Editing a nanobody against a ParE-like toxin domain-containing protein

The target, a ParE-like toxin domain-containing protein from Cedecea sp. NFIX57: MPRTNVVEAVPGLTLASPAPPACLSKANRQVMAFREGAHNYCQLKDRRQKGVLKINVGPFWRLFSRNNGESWVLMTHERYDTERKKKR

The starting nanobody, numbered sequentially along its chain: EVKLVESGGGLVQPGGSLRLSCAASGSISSFDSSGWYRQTPGKQRDLVADIGIDGDAFYGDSVKGRFTISRDNTKNTVYLQMNSLKPEDTAVYYCYGLDDDDPTYWGQGTQVTVSS

Modelled complex:
């Protein structure tokens, strides 16, 4: 039986959980803007881990990357708050 | 601490226009995005429009082409111009602002009712 735990919305963007259509659409646009050189992201400050980036997707969703924007995971704000603290 | 206050809501006929304002008590120049959500009773919250620090705007599909978001950093105000209003736009509209290290700032909401 095939098991599907992650949905890849566009190349390099996966969903940690289902998102409303408007949020997914904005997330896709934000990833594309990042790849075109937009400064739509925040680099998290961590001396032990470089390339940790965040993009806001409205008030309840975040795009998170641990590889300098090579790939992104769309997640809820609550999950993002947990994820960003794992490597302090 | 920044407080957000919405204004400009009200009752309007289909096809009409309204301009919502979201006045901040402090500077919004550091917000990486600001925008509008709306809540219709019995439905999920709906992302209406969002504007980033660089002025890039995003619209939900149901409002694209009819609504325009803009931002005035000198007045610390975000605007939503709503044209060609439809009954399905009836909702409470909430303004929000995002900063990296602070909680999301929310307004208390303004009612928009589109009805004959």
């Amino acid at each position: 039986m095939p098991r599907t735990n992650v949905v890849e919305a566009v190349p390099g963007l996966t969903l940690a959980s289902p998102a409303p259509p408007a949020c997914l659409s904005k997330a896709n646009r934000q990833v594309m803007a990042f790849r075109e050189g937009a400064h739509n992201y925040c680099q998290l400050k961590d001396r032990r881990q470089k390339g940790v980036l965040k993009i806001n997707v409205g008030p309840f969703w975040r795009l998170f990357s641990r590889n300098n924007g090579e790939s992104w995971v769309l997640m809820t704000h609550e999950r993002y708050d947990t994820e960003r603290k794992k490597k302090r | 601490e920044v407080k957000l206050v919405e204004s400009g809501g009200g009752l309007v006929q289909p096809g009409g226009s309204l301009r919502l304002s979201c006045a901040a008590s402090g500077s919004i120049s550091s917000f990486d995005s600001s925008g509008w959500y709306r809540q219709t009773p019995g439905k999920q919250r709906d992302l209406v429009a969002d504007i980033g620090i660089d002025g890039d705007a995003f619209y939900g599909d149901s409002v694209k082409g009819r609504f325009t978001i803009s931002r005035d950093n000198t007045k610390n105000t975000v605007y939503l111009q709503m044209n060609s209003l439809k009954p399905e736009d009836t909702a409470v509209y909430y303004c929000y602002g995002l900063d990296d290290d602070d909680p999301t700032y929310w307004g208390q909401g303004t009612q928009v009712t589109v009805s004959s």

All structures and binding outcomes here were computed rather than measured.

1. The first round combined D100->I and D101->S in CDR3, and predicted affinity was lower. Binder D100 had rested against target C42, while D101 had no regular partner. The variant could not be placed reliably, so the cost of removing either negative charge was unclear.

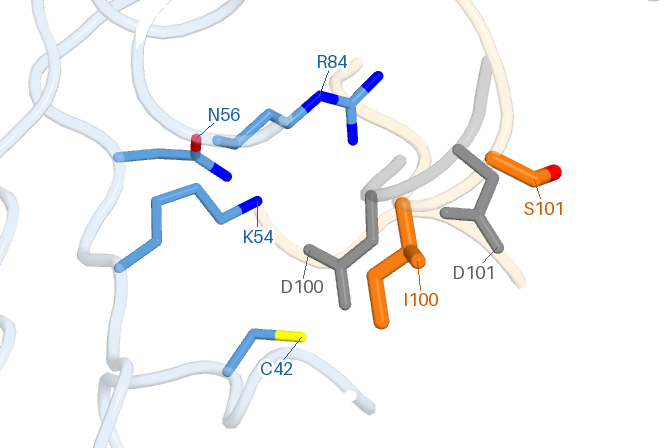
D100->I and D101->S near target C42, K54, N56 and R84, with old side chains gray, new ones orange and target residues blue. Each close-up shows one of several predicted models, with close polar atoms joined by dashes; the text goes by what most predictions agree on, which may be fewer bonds.

2. S34->T in CDR1, D54->N in CDR2 and D100->S together had a negative predicted effect. Of the three original residues, only D100 had touched the target consistently, at C42. Serine offers little packing surface, but the uncertain complex left that explanation untested.

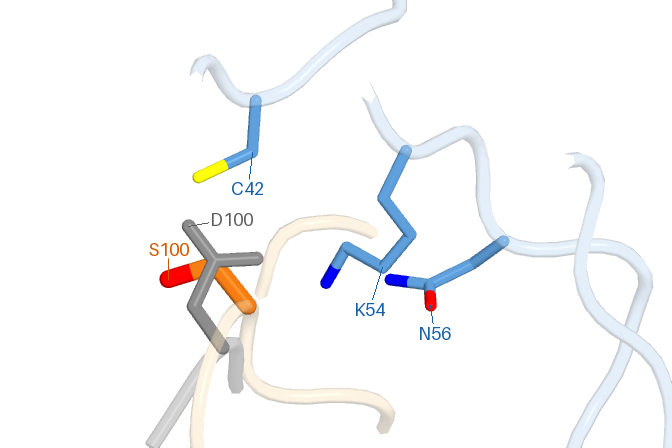
D100->S beside target C42, K54 and N56.

3. With D54->N, Y96->D and L98->V, predicted affinity was lower. In CDR3, Y96 had lain against target G58 and P59, and L98 against both of these and N56. Replacing a ring with a charge and shortening the leucine may have stripped away nonpolar cover, although no dependable pose emerged.

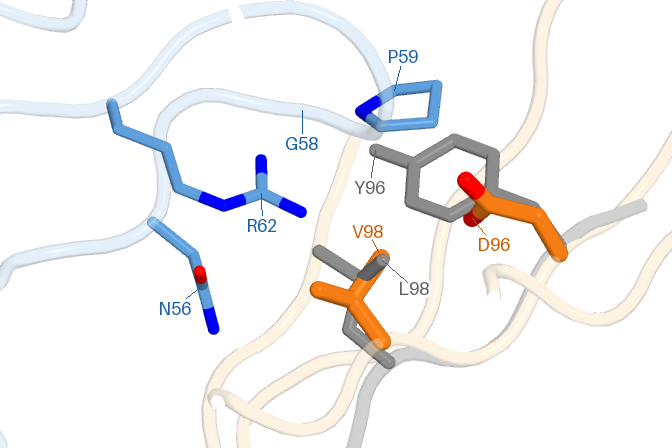
Y96->D and L98->V near target N56, G58, P59 and R62.

4. The predicted effect of F58->Y in CDR2 with D101->F was negative. Binder F58 had leaned on target S25, K26 and R29. The edits added a hydroxyl there and a ring at a position without stable contacts, but the model was too uncertain to implicate either. The starting design remained the baseline.

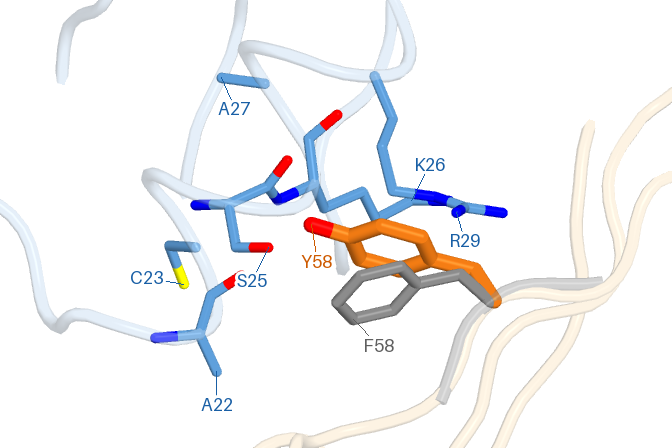
F58->Y beside target A22, S25, K26 and R29.

5. F58->V with D100->T gave much higher predicted affinity. The smaller V58 kept contact with target S25 and K26 and exchanged R29 for A22. T100 moved from target C42 to N40 and Y41, and its backbone hydrogen-bonded to K54.

Elsewhere, binder L47 met target A22, and S33 bonded to the backbone of target G58. Binder D32 traded its bond to target N56 for a backbone bond to K26, while Y96 lost target G58 and L98 lost P59. Less bulk at 58 and less charge at 100 may have let the nanobody settle differently, though their contributions could not be separated. Both edits entered the baseline.

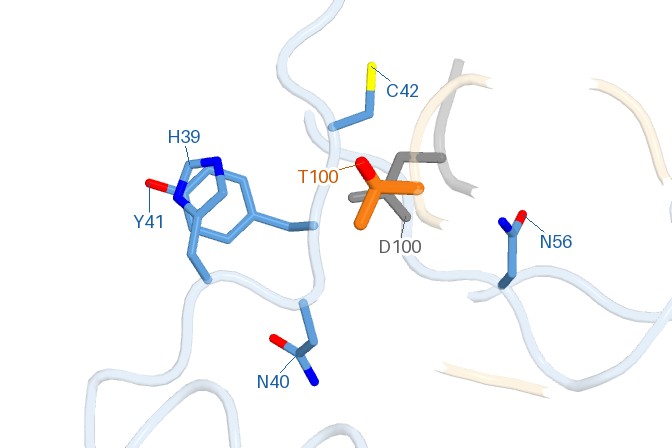
D100->T among target H39, N40, Y41, C42 and N56.

6. Predicted affinity was much lower after V58->Q, T100->I and, also in CDR3, D102->P. Q58 hydrogen-bonded to the backbone of target A22 and lay against K26 and R29. I100 touched target Y41 and C42 and made backbone bonds to K54 and N56, while P102 stayed uninvolved. However, the contacts that binder D32, S33 and L47 had just gained all disappeared, suggesting that new local bonds came at the expense of the wider fit.

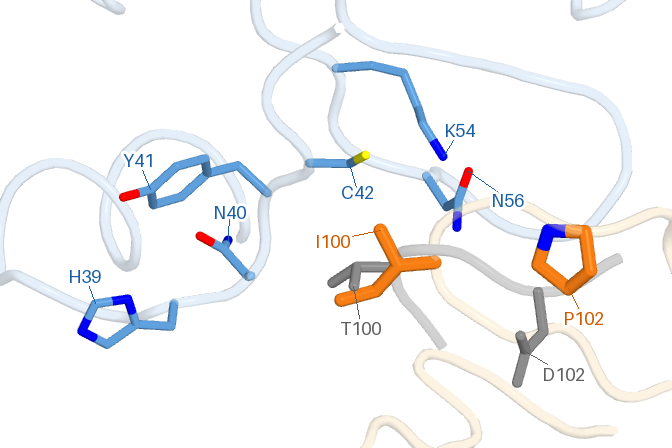
T100->I and D102->P with target Y41, C42, K54 and N56.

7. S33->A in CDR1 and I51->L in CDR2 had a strongly negative predicted effect. Alanine lacks the hydroxyl with which S33 could bond to the backbone of target G58, and it only grazed K26. L51 lost the faint contact I51 had made with that lysine. Binder D32 returned from target K26 to N56, L47 left A22, and T100 left N40. The missing hydroxyl was a plausible cause, though it was not tested alone.

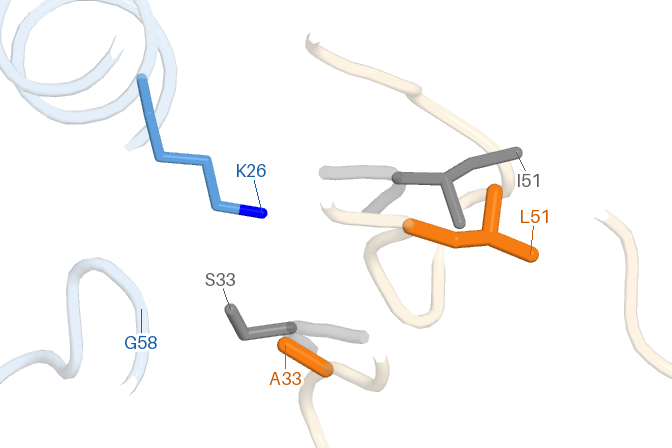
S33->A and I51->L near target K26 and G58.

8. V58->Q and T100->I, this time without the proline, gave much lower predicted affinity. I100 preserved the threonine's contacts, and Q58 bonded to the backbone of target A22 but lost S25. Binder D32 again reverted to target N56, while S33 and L47 lost their partners. The pair could therefore produce a large predicted loss without D102->P.

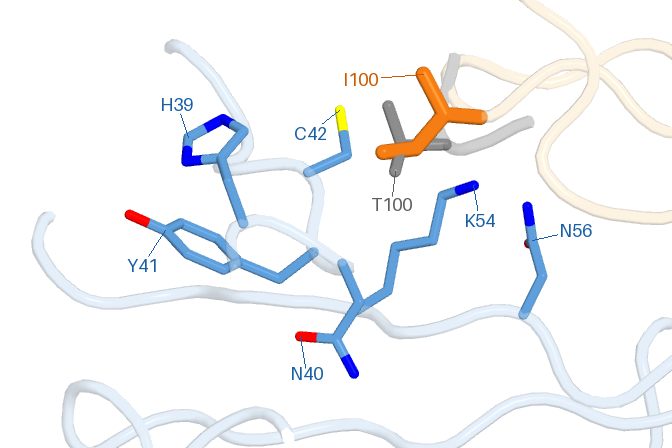
T100->I among target N40, Y41, C42, K54 and N56.

9. For D56->R in CDR2 with V58->F and T100->S, the predicted effect was strongly negative. Binder D56 had brushed target R29, so arginine risked placing like charges together. The other edits restored the ring at 58 and removed a methyl group at 100. With no trustworthy pose, these remained possible causes only.

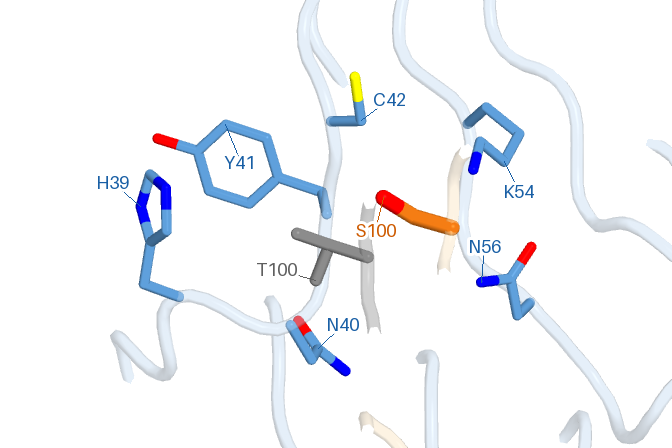
T100->S near target N40, Y41, C42 and K54.

10. Combining S34->T, V58->Q and D102->P left predicted affinity much lower. Only V58 had been a consistent contact, against target A22, S25 and K26. A longer, polar side chain may have fitted this baseline poorly, but the variant's placement was unresolved.

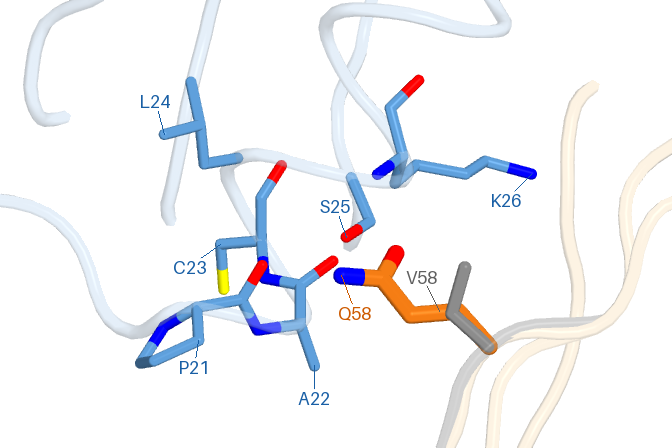
V58->Q beside target P21, A22, S25 and K26.

11. S34->T with G52->Y in CDR2 gave higher predicted affinity. Glycine had scarcely reached target K26, whereas Y52 lay against it and hydrogen-bonded to the backbone of target G58. Tyrosine suits such a site because its ring can cover a lysine's hydrocarbon stem while its hydroxyl reaches a polar partner.

Binder D56 gained a salt bridge to target K26, and D32 switched from K26 to N56. Binder S33 lost its bond to target G58, and R45 lost contact with F60. T34 made no lasting contact, so tyrosine was the likelier contributor, though it was not isolated. Both edits were carried forward.

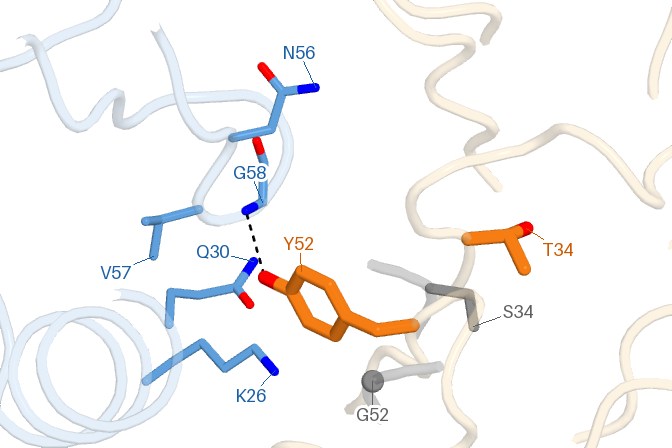
G52->Y and S34->T with target K26, Q30, N56, V57 and G58.

12. The predicted effect of V58->Q with L98->T was negative. Q58 retained target K26 but lost A22. T98 still touched target N56, and binder D99 gained a backbone bond to it. That bond apparently did not compensate for making two nonpolar contact residues more polar.

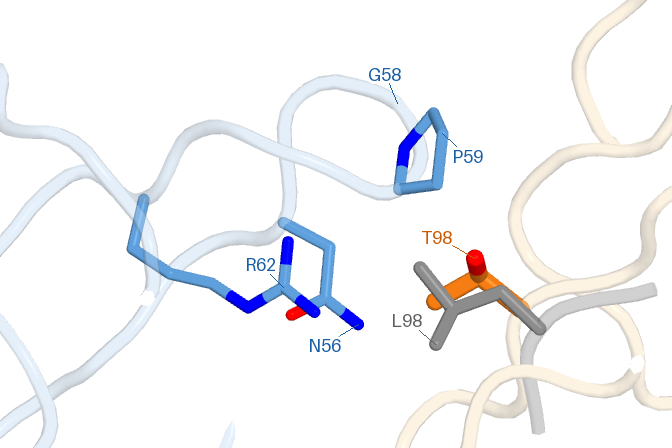
L98->T near target N56, G58, P59 and R62.

13. V58->Q and L98->T, now joined by D99->T, also gave lower predicted affinity than the baseline. Q58 and T98 behaved as before, and T99 bonded through its backbone to target N56. Binder Y96 regained target G58, and D102 hydrogen-bonded to target H77. These additional contacts did not rescue the pair.

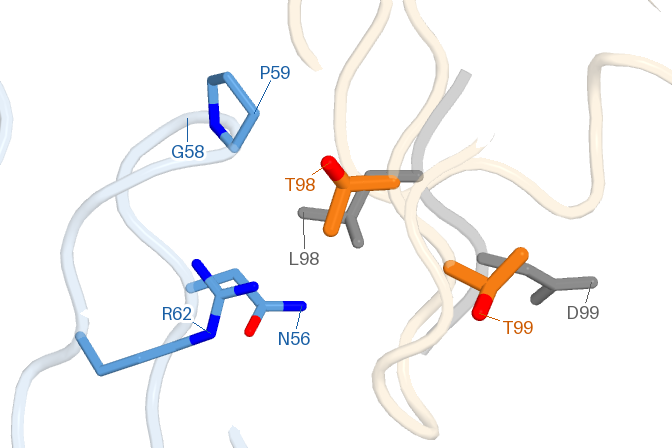
L98->T and D99->T near target N56, G58, P59 and R62.

14. When V58->Q and T100->I were made on the current baseline, predicted affinity was essentially unchanged. Q58 lost target A22. Here T100 had touched target C42 and made backbone bonds to K54 and N56, and I100 kept all but the N56 bond. The same pair had been costly in round 8, so the intervening S34->T and G52->Y seemed to make it tolerable, perhaps because Y52 supplied another hold on target K26.

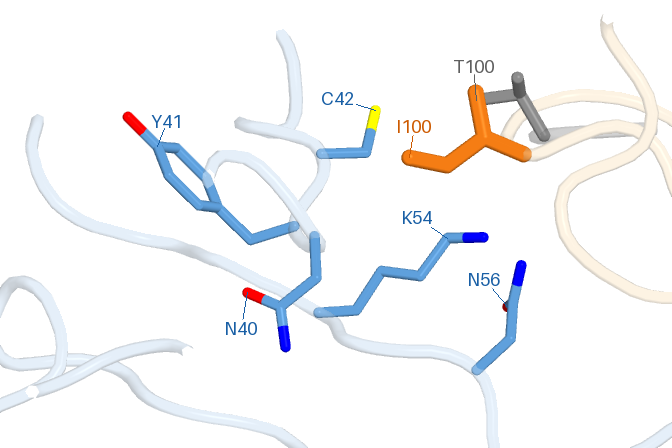
T100->I among target N40, Y41, C42, K54 and N56.

15. A57->K in CDR2, T100->I and D102->P had a positive predicted effect. K57, like the alanine, only skimmed target R29. I100 kept the backbone bonds to target K54 and N56 but lost C42, and P102 had no regular partner. The contacts did not explain the gain, although proline may have stiffened CDR3. All three edits joined the baseline.

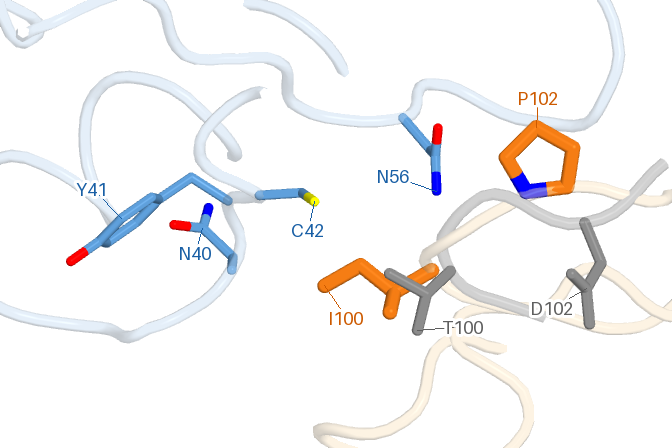
T100->I and D102->P near target N40, Y41, C42 and N56.

16. With Y52->N, V58->F and I100->S, predicted affinity was much lower. The edits removed the tyrosine that bridged target K26 and G58, enlarged the valine beside A22, and put a more flexible residue where the backbone bonded to K54 and N56. No reliable complex was obtained to distinguish these effects.

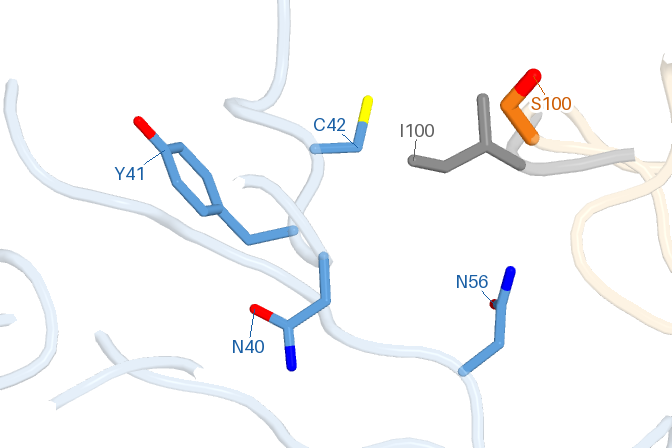
I100->S near target N40, Y41, C42 and N56.

17. The predicted effect of D56->W with V58->Y was strongly negative. Binder D56 had formed salt bridges with target K26 and R29, whereas W56 lay against R29, Q30 and A33. Y58 contacted target K26 and R29 but lost A22. Binder D50 gained a salt bridge to target K26, L47 touched that lysine, and D32 reached C42. However, Y52 lost its bond to target G58, and I100 its bond to N56. The added aromatic surface seemed a poor exchange for these bonds and the two salt bridges.

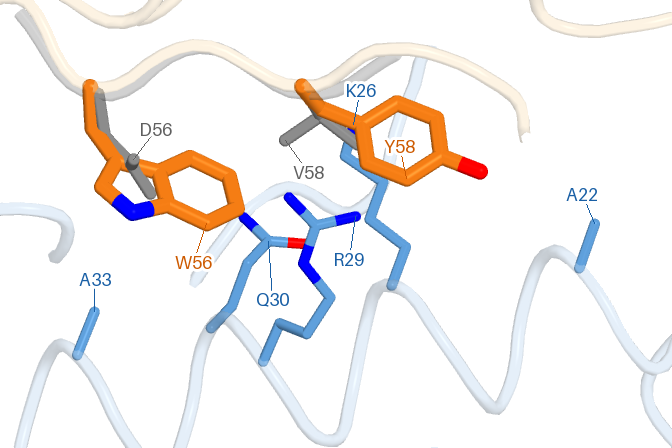
D56->W and V58->Y beside target A22, K26, R29, Q30 and A33.

The best design came from round 15 and carried S34->T, G52->Y, A57->K, F58->V, D100->I and D102->P. Its interface was modelled with confidence, and its predicted affinity was much higher than that of the starting nanobody.

Its sequence: EVKLVESGGGLVQPGGSLRLSCAASGSISSFDSTGWYRQTPGKQRDLVADIYIDGDKVYGDSVKGRFTISRDNTKNTVYLQMNSLKPEDTAVYYCYGLDIDPPTYWGQGTQVTVSS

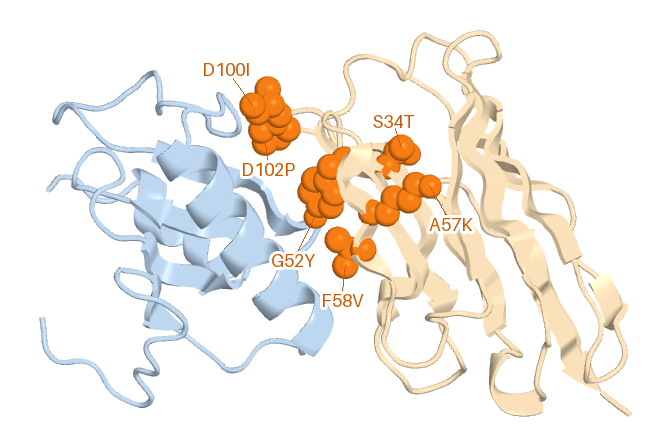
The final complex, with the target pale blue, the binder pale orange and side chains that differ from the start shown as orange spheres.

For this target, the predictions favor aromatic cover over the P59 and F60 loop, supplied by framework Y37 and W106, with binder Y96 also on P59. Around the target's helical K26, they favor tyrosine at binder 52, which also reaches the backbone of target G58, aspartate at 56 to pair with K26 and R29, and compact valine at 58 against A22. Along the target strand bearing K54 and N56, they favor a hydrogen-bonding side chain at binder 32, leucine at 98, and a beta-branched threonine or isoleucine at 100, whose backbone makes the bonds.

The predictions argue against restoring a ring at binder 58, giving up the acid at 56, shortening 98 or placing serine at 100. Glutamine at 58 was at best tolerated. Because every round combined edits, these preferences are inferences, and they can shift with the surrounding sequence.